# Nanobody replacements against UPF0102 protein HY092_04210, step by step

Target, UPF0102 protein HY092_04210 from a Parcubacteria group bacterium (possibly one domain of it): MPSPRQQFGAWAEDAASQFLRQKGYEVLDRHVTSRHGEIDLVAKDHDTIVFVEVKARRNQSFGQAAESVTKTKLKRLRLAIEDYLSKMQWQDREVRIDLVTVEQKKDGAHKVSHLQGISL

Starting binder, a nanobody (VHH) of 118 residues: QVQLVESGGGLVQPGGSLRLSCVASGFTGEYLVSNWFRQAPGKEREFVAGVGEVSGRTYYADSVKGRFTVSRDDAKNTVYLQMNSLKPEDTGVYYCKRPSLFSGKSLWGQGTQVTVSS

Folding the sequences together gives this model.
Amino acid sequence: MPSPRQQFGAWAEDAASQFLRQKGYEVLDRHVTSRHGEIDLVAKDHDTIVFVEVKARRNQSFGQAAESVTKTKLKRLRLAIEDYLSKMQWQDREVRIDLVTVEQKKDGAHKVSHLQGISL
Amino acid sequence: QVQLVESGGGLVQPGGSLRLSCVASGFTGEYLVSNWFRQAPGKEREFVAGVGEVSGRTYYADSVKGRFTVSRDDAKNTVYLQMNSLKPEDTGVYYCKRPSLFSGKSLWGQGTQVTVSS
Repeated sequence: MPSPRQQFGAWAEDAASQFLRQKGYEVLDRHVTSRHGEIDLVAKDHDTIVFVEVKARRNQSFGQAAESVTKTKLKRLRLAIEDYLSKMQWQDREVRIDLVTVEQKKDGAHKVSHLQGISL
Repeated sequence: QVQLVESGGGLVQPGGSLRLSCVASGFTGEYLVSNWFRQAPGKEREFVAGVGEVSGRTYYADSVKGRFTVSRDDAKNTVYLQMNSLKPEDTGVYYCKRPSLFSGKSLWGQGTQVTVSS
């Protein structure tokens, strides 16, 4: 049985997926697991394969948590991406990492922020 | 500016060998992989071989497995492609490529010509 934290994370990934589809992205894959880490979403923006990190939050006091990924997390994500691209034989594709943050508001609504091309 | 410069191409007889080098200059970003591609006249560019920049794993197109070896020398910031048992079908311009995960654009070299003919 998923924990409340796992249920909240799954909800956020659903919201992120719908947001990206509304932006015209194709969602290709979810929860891609490797021994180095997990890719939350894989999407396509025209000819670019986009690997998406999804962060979920409640009670945002300032917007800064949505806009970073640690160096350690980024290294693990790069290894997982390398494995994925090799499995799919997509060595010739352009690639990008994006961050999507989903904030749950008190009224049950949510706000989605999308940062293309995560900066360090 | 970051540049990739390929070298080591040339004319060789079938069955011969060549070693290509791809030297990176400049300091920018972190890359996922270093890949070799080739393009024959009138054909699309195709993947040949690659090496993961963090993992060190090597990858090969089926057409070159057992004949080509990709390797790195991190001290020289160089990726090599050792090409053995060359065939006329290996003729083309060889490019090195490093994808950028931040910009969505890859860094490409200008290429080095490899010609395999009798």

Residues are numbered sequentially along each chain as shown, not by an antibody numbering scheme. Every structure and binding effect below was calculated by models; none was measured at the bench.

The site on the target combined a helical face (R78, L79, I81, E82, D83, S86), strand residues (T48, V95, R96, I97) and two loops (Q91 to E94, G117 to L120). It was therefore mixed: acidic at E82, D83, D92 and E94, basic at R78 and R96, and greasy around I81, V95, I97, I118 and L120.

In the starting model, all three CDRs of the binder took part. In CDR1, L32 lay against the target's R78, I81 and E82. In CDR2, S55 and Y59 hydrogen-bonded to E82, while R57 formed a salt bridge with D83. In CDR3, L101 packed against R78, V95 and I97, F102 covered I118 and L120, and S106 hydrogen-bonded to E94. Each step below was compared with the baseline, meaning the best design up to that point.

## Step 1: N35P and F102Y

This step put proline at N35 in CDR1 and tyrosine at F102 in CDR3. Computed binding went down sharply, and the baseline stayed as it was. N35 had sat near the target's Q91 with little contact, while F102 had packed on I118 and L120. With both replacements in place, the model no longer settled on a reliable arrangement. Tyrosine's extra hydroxyl may have suited that greasy patch poorly, and proline may have stiffened CDR1, but the pair can't be separated.

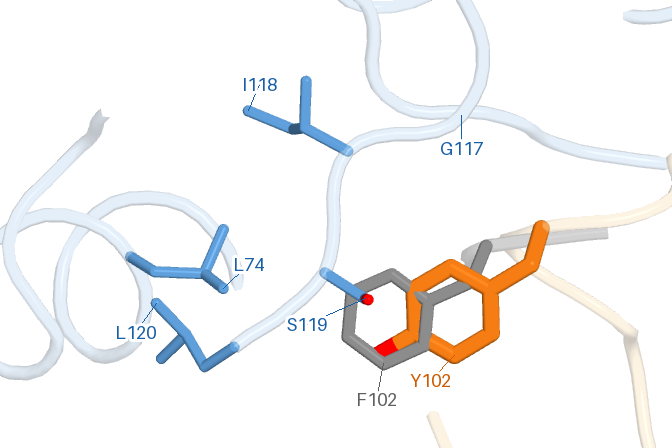
F102Y near target residues L74, G117, I118, S119 and L120, with the old side chain gray, the new one orange and the target blue. These views use one predicted model apiece and draw its polar contacts as dashes; some don't hold up in repeat predictions, and the text doesn't count them.

## Step 2: Y31M and L32N

Two neighbors in CDR1 changed together: Y31 to methionine and L32 to asparagine. Predicted binding was essentially unchanged, so the baseline was kept. The backbone hydrogen bond from position 31 to the target's R78 disappeared. N32 kept only a faint contact with R78, where L32 had also packed on I81 and E82, and Y59 let go of E82. The contacts do not explain why these losses carried no predicted cost.

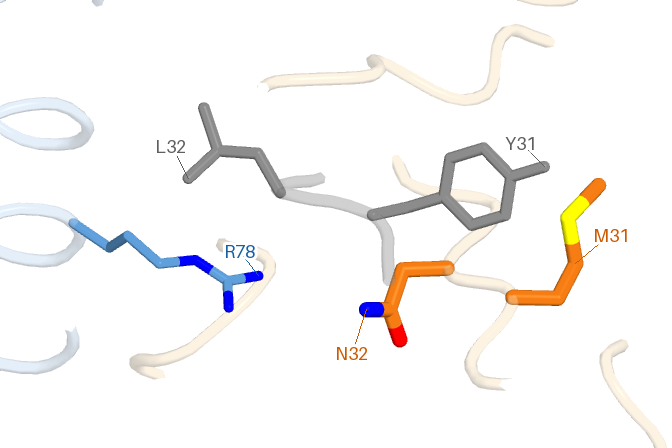
Y31M and L32N near target residue R78, with the old binder laid onto the new pose.

## Step 3: G104S and S106D

Here the CDR3 replacements were serine for G104 and aspartate for S106. The pair was predicted to be highly damaging and was not carried forward. G104 had lightly touched the target's E94, V95 and R96, while S106 had hydrogen-bonded to E94 through both its backbone and its side chain. No dependable pose came back. A plausible reason is charge: D106 would bring a negative group up to the equally negative E94.

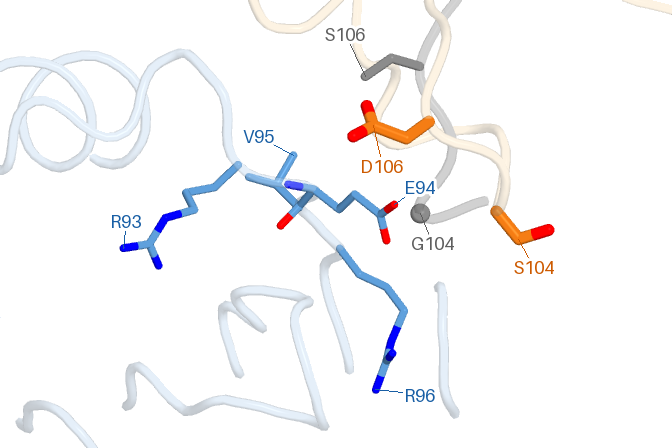
G104S and S106D near target residues R93, E94, V95 and R96.

## Step 4: Y31F and K105G

Y31 became phenylalanine, and K105 in CDR3 became glycine. Predicted binding was reduced, and the baseline did not move. F31 kept the backbone hydrogen bond to the target's R78, and position 105 was only marginally in contact with E94 before and after. Elsewhere, N35 packed on Q91, and E53 and V54 made backbone hydrogen bonds to E82, while L32 and Y59 lost their contacts with E82. Removing lysine's positive charge near E94 may have contributed, though this pair can't prove it.

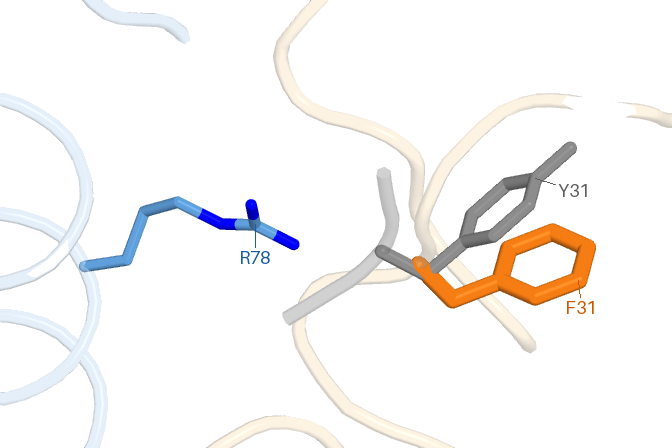
Y31F near target residue R78.

## Step 5: V54L and F102L

Leucine went in at both V54 in CDR2 and F102 in CDR3. The two together were predicted to be tolerated, with binding about the same, and the baseline remained. L54 held on to the target's K75 and L79 and added R78. L102 gave up the packing on I118 and L120, keeping only light contact with R96, G117 and S119. The gain at one position may have offset the loss at the other.

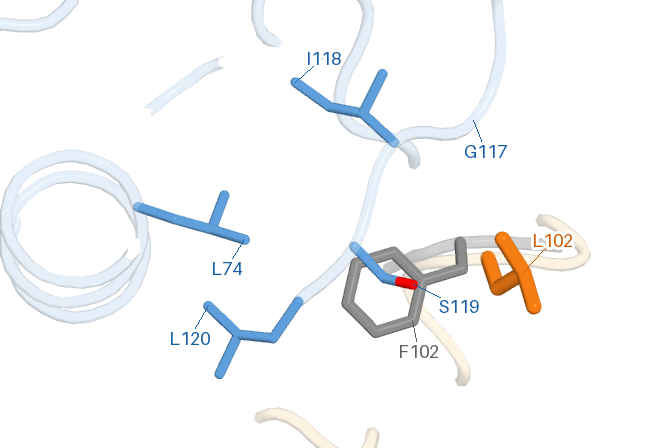
F102L near target residues L74, G117, I118, S119 and L120.

## Step 6: G52L and P99S

This step gave G52 in CDR2 a leucine side chain and turned P99 in CDR3 into serine. Computed binding went up, and this design became the new baseline. G52 had scarcely met the target's E82; L52 packed on it. S99 had only slight contact with R93, as P99 had with V95. V33 now packed on Q91, and E53 and V54 made backbone hydrogen bonds to E82, although L32 lost R78 and I81, and F37 lost D92. The added nonpolar surface at position 52 is a reasonable explanation, but P99S came with it.

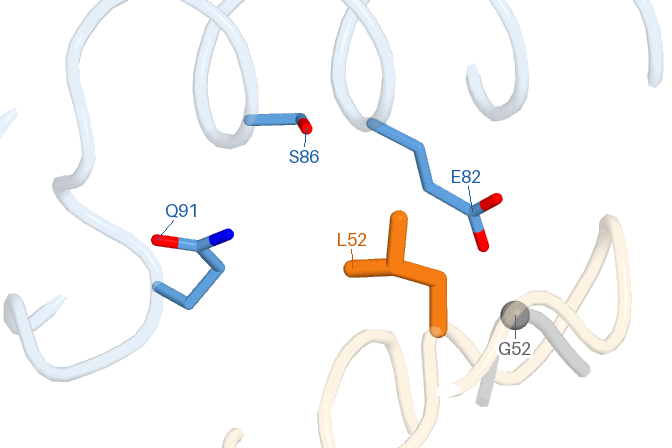
G52L near target residues E82, S86 and Q91.

## Step 7: L32M and N35R

Both replacements fell in CDR1: methionine at L32 and arginine at N35. The predicted effect was strongly negative, leaving the baseline in place. In that baseline L32 packed on the target's E82, and the N35 side chain hydrogen-bonded to the backbone of Q91. The new pair gave no trustworthy pose. Arginine is much larger than asparagine and carries a charge, so it may not have fitted in the same space.

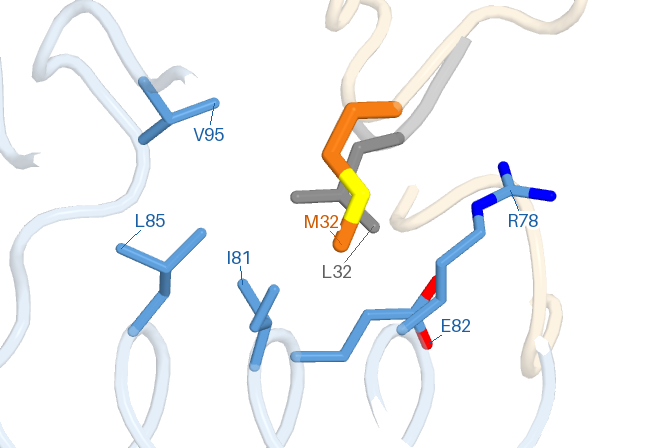
L32M near target residues R78, I81, E82, L85 and V95.

## Step 8: V33P and F102I

V33 in CDR1 was exchanged for proline and F102 for isoleucine. Binding was computed to be far weaker, and the replacements were dropped. Beforehand, V33 packed on the target's Q91 and F102 on S119; afterwards the model could not place the binder with confidence. Proline's rigid ring may have disturbed CDR1, but the loss of F102's aromatic ring can't be excluded.

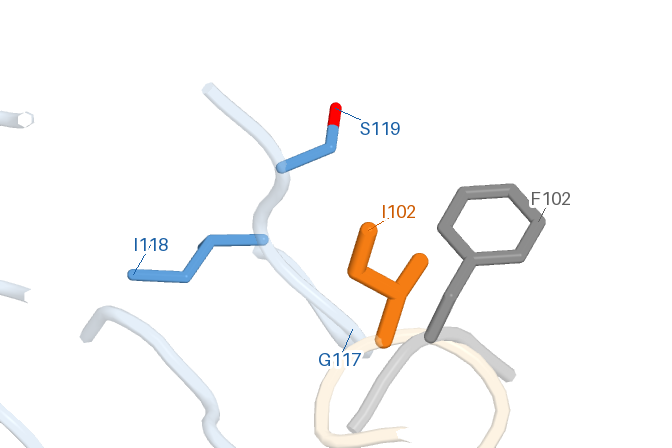
F102I near target residues G117, I118 and S119.

## Step 9: V54A and K105R

V54 was trimmed to alanine, and K105 was swapped for arginine. Predicted binding stayed about level, so the baseline was retained. A54 kept its packing on the target's R78 and L79 and its backbone hydrogen bond to E82, losing the packing on K75 and E82. R105, like K105, only grazed E94. L32 regained I81, while V33 lost Q91. The small effect is understandable: the backbone bond does not depend on a large side chain, and arginine preserves lysine's charge.

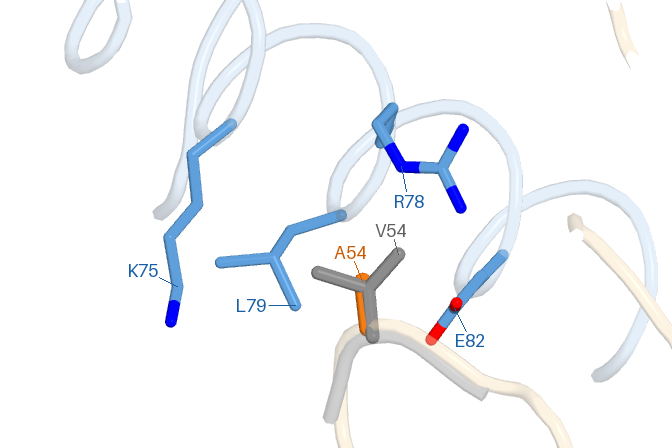
V54A near target residues K75, R78, L79 and E82.

## Step 10: V33N and S103N

Asparagine replaced both V33 in CDR1 and S103 in CDR3. The combination was computed to be favorable and became the new baseline. V33 had packed on the target's Q91, whereas the N33 side chain hydrogen-bonded to that residue's backbone. N103 made only light contact with R96 and G117. L32 moved from E82 to L85 and V95, and S106 lost its backbone hydrogen bond to E94. A polar side chain facing exposed loop backbone is a likely source of the gain, although S103N was not tested apart.

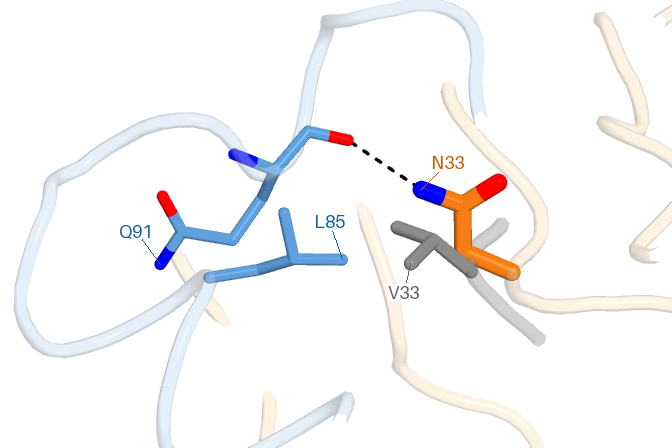
V33N near target residues L85 and Q91.

## Step 11: S100G and G104V

In CDR3, S100 became glycine while G104 became valine. Computed binding dropped steeply, and neither replacement was kept. G100 still brushed the target's V95, but V104 had no lasting contact where G104 had touched E94, V95 and R96. N103 gained packing on G117, yet L101 lost its backbone-to-backbone hydrogen bond with I97. Valine's added bulk at 104 may have pushed the loop out of place.

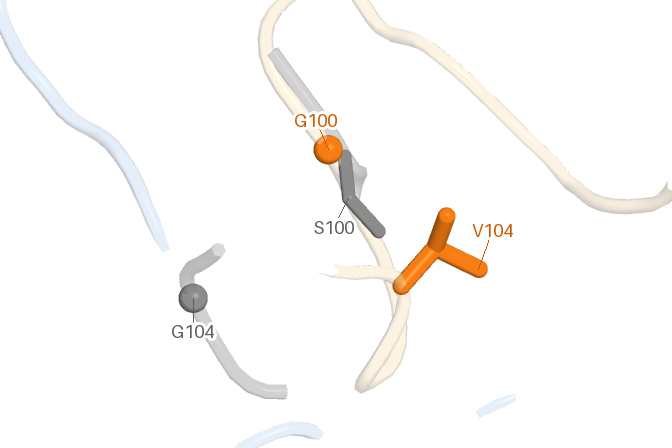
G104V and S100G with the old binder laid onto the new pose; no target residue is close enough to be drawn.

## Step 12: L32A and L101W

L32 was cut back to alanine, and L101 in CDR3 was enlarged to tryptophan. Predicted binding was improved, and the pair moved into the baseline. L32 had packed on the target's L85 and V95, while A32 only skimmed E82 and V95. W101 packed on R78, I81, V95 and I97, but gave up the backbone pairing with I97. N33 added packing on D92 and a side-chain hydrogen bond to the backbone of R93. N35 exchanged its hydrogen bond to Q91 for packing on D92, Y31 lost R78, and V54 lost K75. Tryptophan's broad nonpolar surface suits this greasy strip, and the smaller residue at 32 may have made room for it.

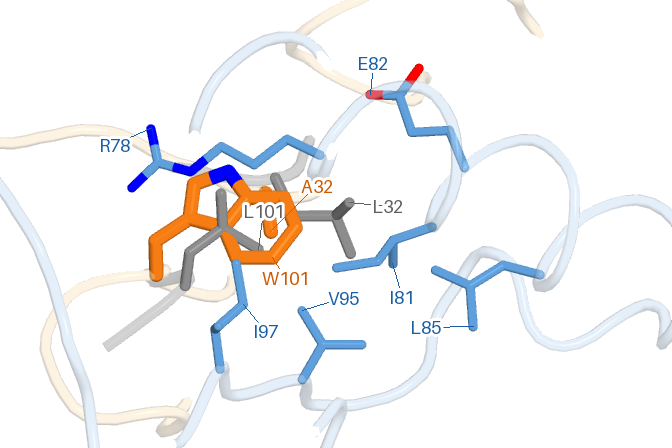
L32A and L101W near target residues R78, I81, E82, L85, V95 and I97.

## Step 13: L52I and F102V

Isoleucine took the place of L52, and valine that of F102. This was predicted to be severely damaging, so the baseline held. L52 had packed on the target's E82 and Q91, and F102 had lain lightly against G117 and S119. No convincing pose emerged. Isoleucine is as greasy as leucine but differently branched, so shape may matter at 52; the smaller V102 could equally be responsible.

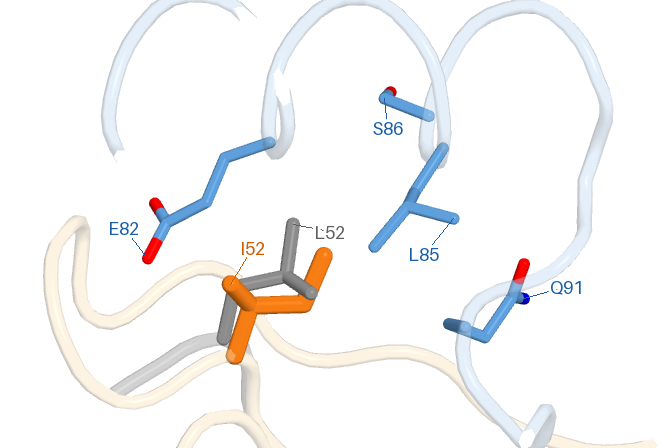
L52I near target residues E82, L85, S86 and Q91.

## Step 14: E30D and V54A

E30 in CDR1 was shortened to aspartate, and V54 was again changed to alanine. The predicted effect was positive, and both replacements entered the baseline. D30 kept E30's salt bridge with the target's R78, packed on S119 and hydrogen-bonded through its side chain to the backbone of L120. A54 still packed on R78 and kept its backbone bond to E82, but lost the packing on L79 and E82. E53 made a backbone hydrogen bond to E82, and W101 added R96. The new contacts point toward D30, which retained the charge on a shorter side chain, but the two were not separated.

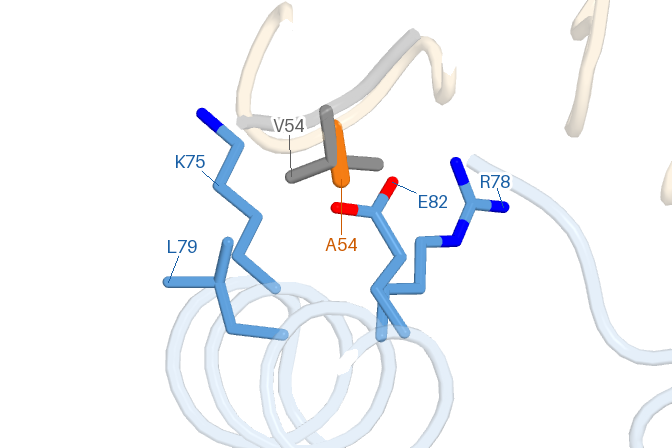
V54A near target residues K75, R78, L79 and E82.

## Step 15: A32L and S99T

Leucine returned at position 32, and S99 became threonine. Computed binding went down by a large margin, and the baseline stood. L32 packed on the target's L85 and V95, and T99 lightly touched E94 and V95. N35 regained its hydrogen bond to Q91's backbone, K97 formed a salt bridge with E94, and D30 packed on R78. Against that, D30 lost the backbone of L120, and N33 lost D92 and the backbone of R93. The bulkier L32 may have displaced its polar neighbors.

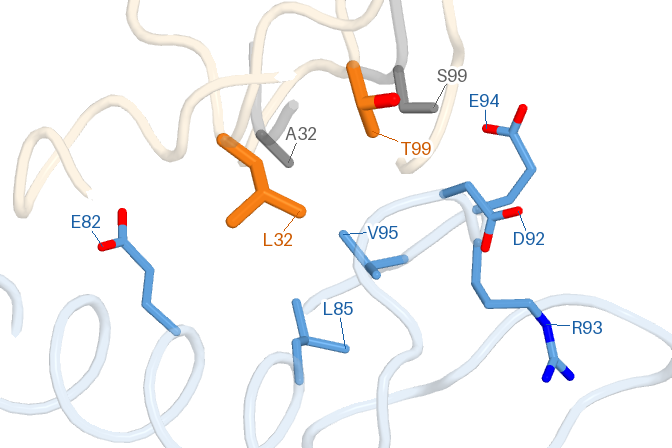
A32L and S99T near target residues E82, L85, D92, R93, E94 and V95.

## Step 16: S55G and Y59E

The CDR2 replacements here were glycine for S55 and glutamate for Y59. Binding was predicted to be drastically reduced, and the baseline was unaffected. S55 had hydrogen-bonded to the target's E82 through backbone and side chain, while Y59 had packed on Q91 and hydrogen-bonded to its backbone. The model offered no firm pose. Glutamate adds negative charge to a neighborhood that already holds E82, D83 and D92, a probable handicap.

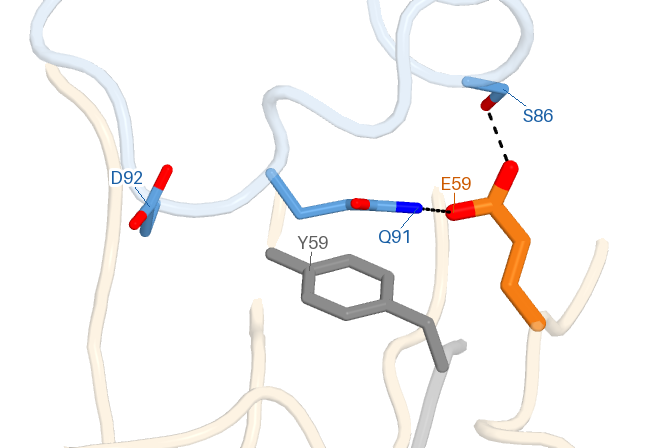
Y59E near target residues S86, Q91 and D92.

## Step 17: L52F and A54I

L52 was replaced by phenylalanine and A54 by isoleucine. The result was computed to be unfavorable, and the baseline was preserved. Local packing actually grew: F52 touched the target's L85 and S86 as well as E82 and Q91, and I54 added L79 and E82 to R78. N35 also bonded to Q91's backbone, and F37 and F47 packed on D92. However, D30 lost the backbone of L120, and N33 lost D92 and the backbone of R93. The extra bulk may have shifted CDR1 off its polar contacts.

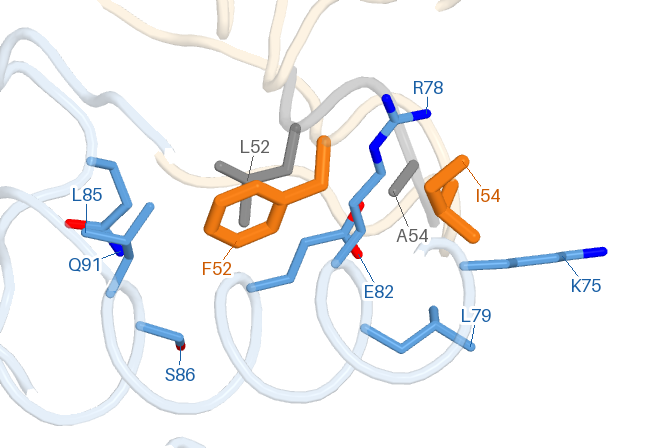
L52F and A54I near target residues K75, R78, L79, E82, L85, S86 and Q91.

## Step 18: N33K and W101I

Lysine was placed at N33 and isoleucine at W101. Computed binding fell heavily, and the design was set aside. K33 still hydrogen-bonded to the backbones of the target's Q91 and R93, but packed on V95 instead of D92. I101 kept R78, I81 and V95, lost R96, and met I97 through a backbone pairing instead of packing. Y31, F47 and A54 gained contacts with R78, D92 and L79, while D30 lost L120, N35 lost D92, and K97 lost D92's backbone. Isoleucine offers less nonpolar surface than tryptophan, which may account for part of the drop.

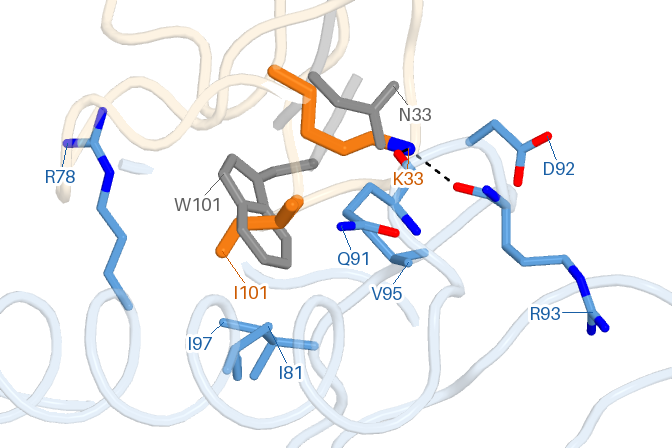
N33K and W101I near target residues R78, I81, Q91, D92, R93, V95 and I97.

## Step 19: N33K and N103D

Lysine was placed at N33 again, this time with aspartate at N103. The pair was predicted to be very damaging, and the baseline was not replaced. K33 packed on the target's Q91 and V95 and kept only the hydrogen bond to R93's backbone. D103 remained in marginal contact with R96, so its opposite charge brought no visible salt bridge. K97 paired with E94, but N35 lost D92, W101 lost R96, and G104 lost its backbone bond to T48. Lysine's longer, charged side chain may fit less well than asparagine, though neither step tested it alone.

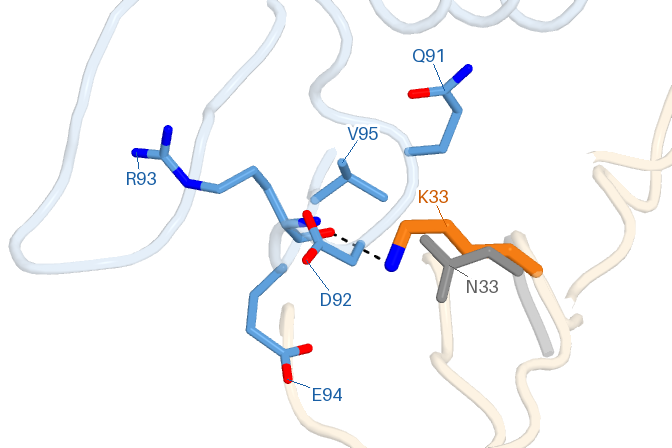
N33K near target residues Q91, D92, R93, E94 and V95.

## The resulting design

The best design overall was the baseline set at step 14. It carried E30D, L32A, V33N, G52L, V54A, P99S, L101W and S103N, and its predicted binding was far better than the starting binder's.

Final binder: QVQLVESGGGLVQPGGSLRLSCVASGFTGDYANSNWFRQAPGKEREFVAGVLEASGRTYYADSVKGRFTVSRDDAKNTVYLQMNSLKPEDTGVYYCKRSSWFNGKSLWGQGTQVTVSS

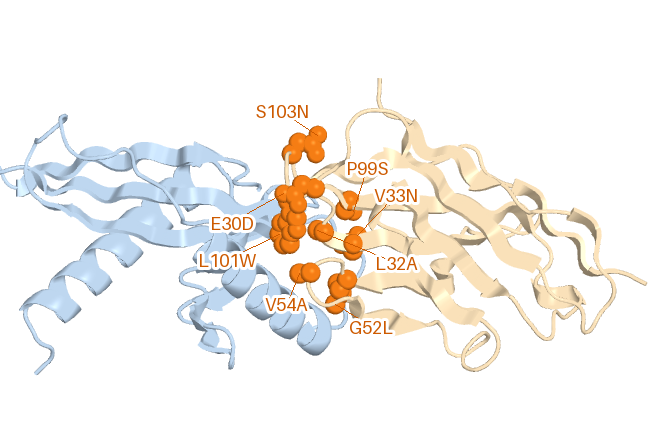
The whole final complex, with the target pale blue, the binder pale orange and the side chains that differ from the start shown as orange spheres.

## What this target wants from a binder

The predictions favored a large, flat nonpolar side chain at binder position 101, set against the target's R78, I81, V95, R96 and I97. Tryptophan arrived with a small residue at 32, and restoring leucine there, alongside S99T, went badly. Position 33 favored a compact polar side chain that reaches the backbones of Q91 and R93; valine preceded a gain, and proline and lysine appeared only in losing pairs. Position 30 favored a short acid facing R78.

In CDR2, leucine was the favored residue at 52, against E82 and Q91, since isoleucine and phenylalanine both came with losses. Position 54 needed little side chain, because its backbone met E82. S55 and Y59 were best left alone, though they were tested only together. R57 and K97 were never varied, but their positive charges suit the acidic surface around E82, D83 and E94.

The predictions advised against adding negative charge near E82 or E94, as in Y59E and S106D, and against proline in CDR1 or any side chain at G104. F102 was also best kept: only leucine was tolerated there, and in an earlier background. Because every step changed two residues, these remain leads for single-replacement tests, not settled rules.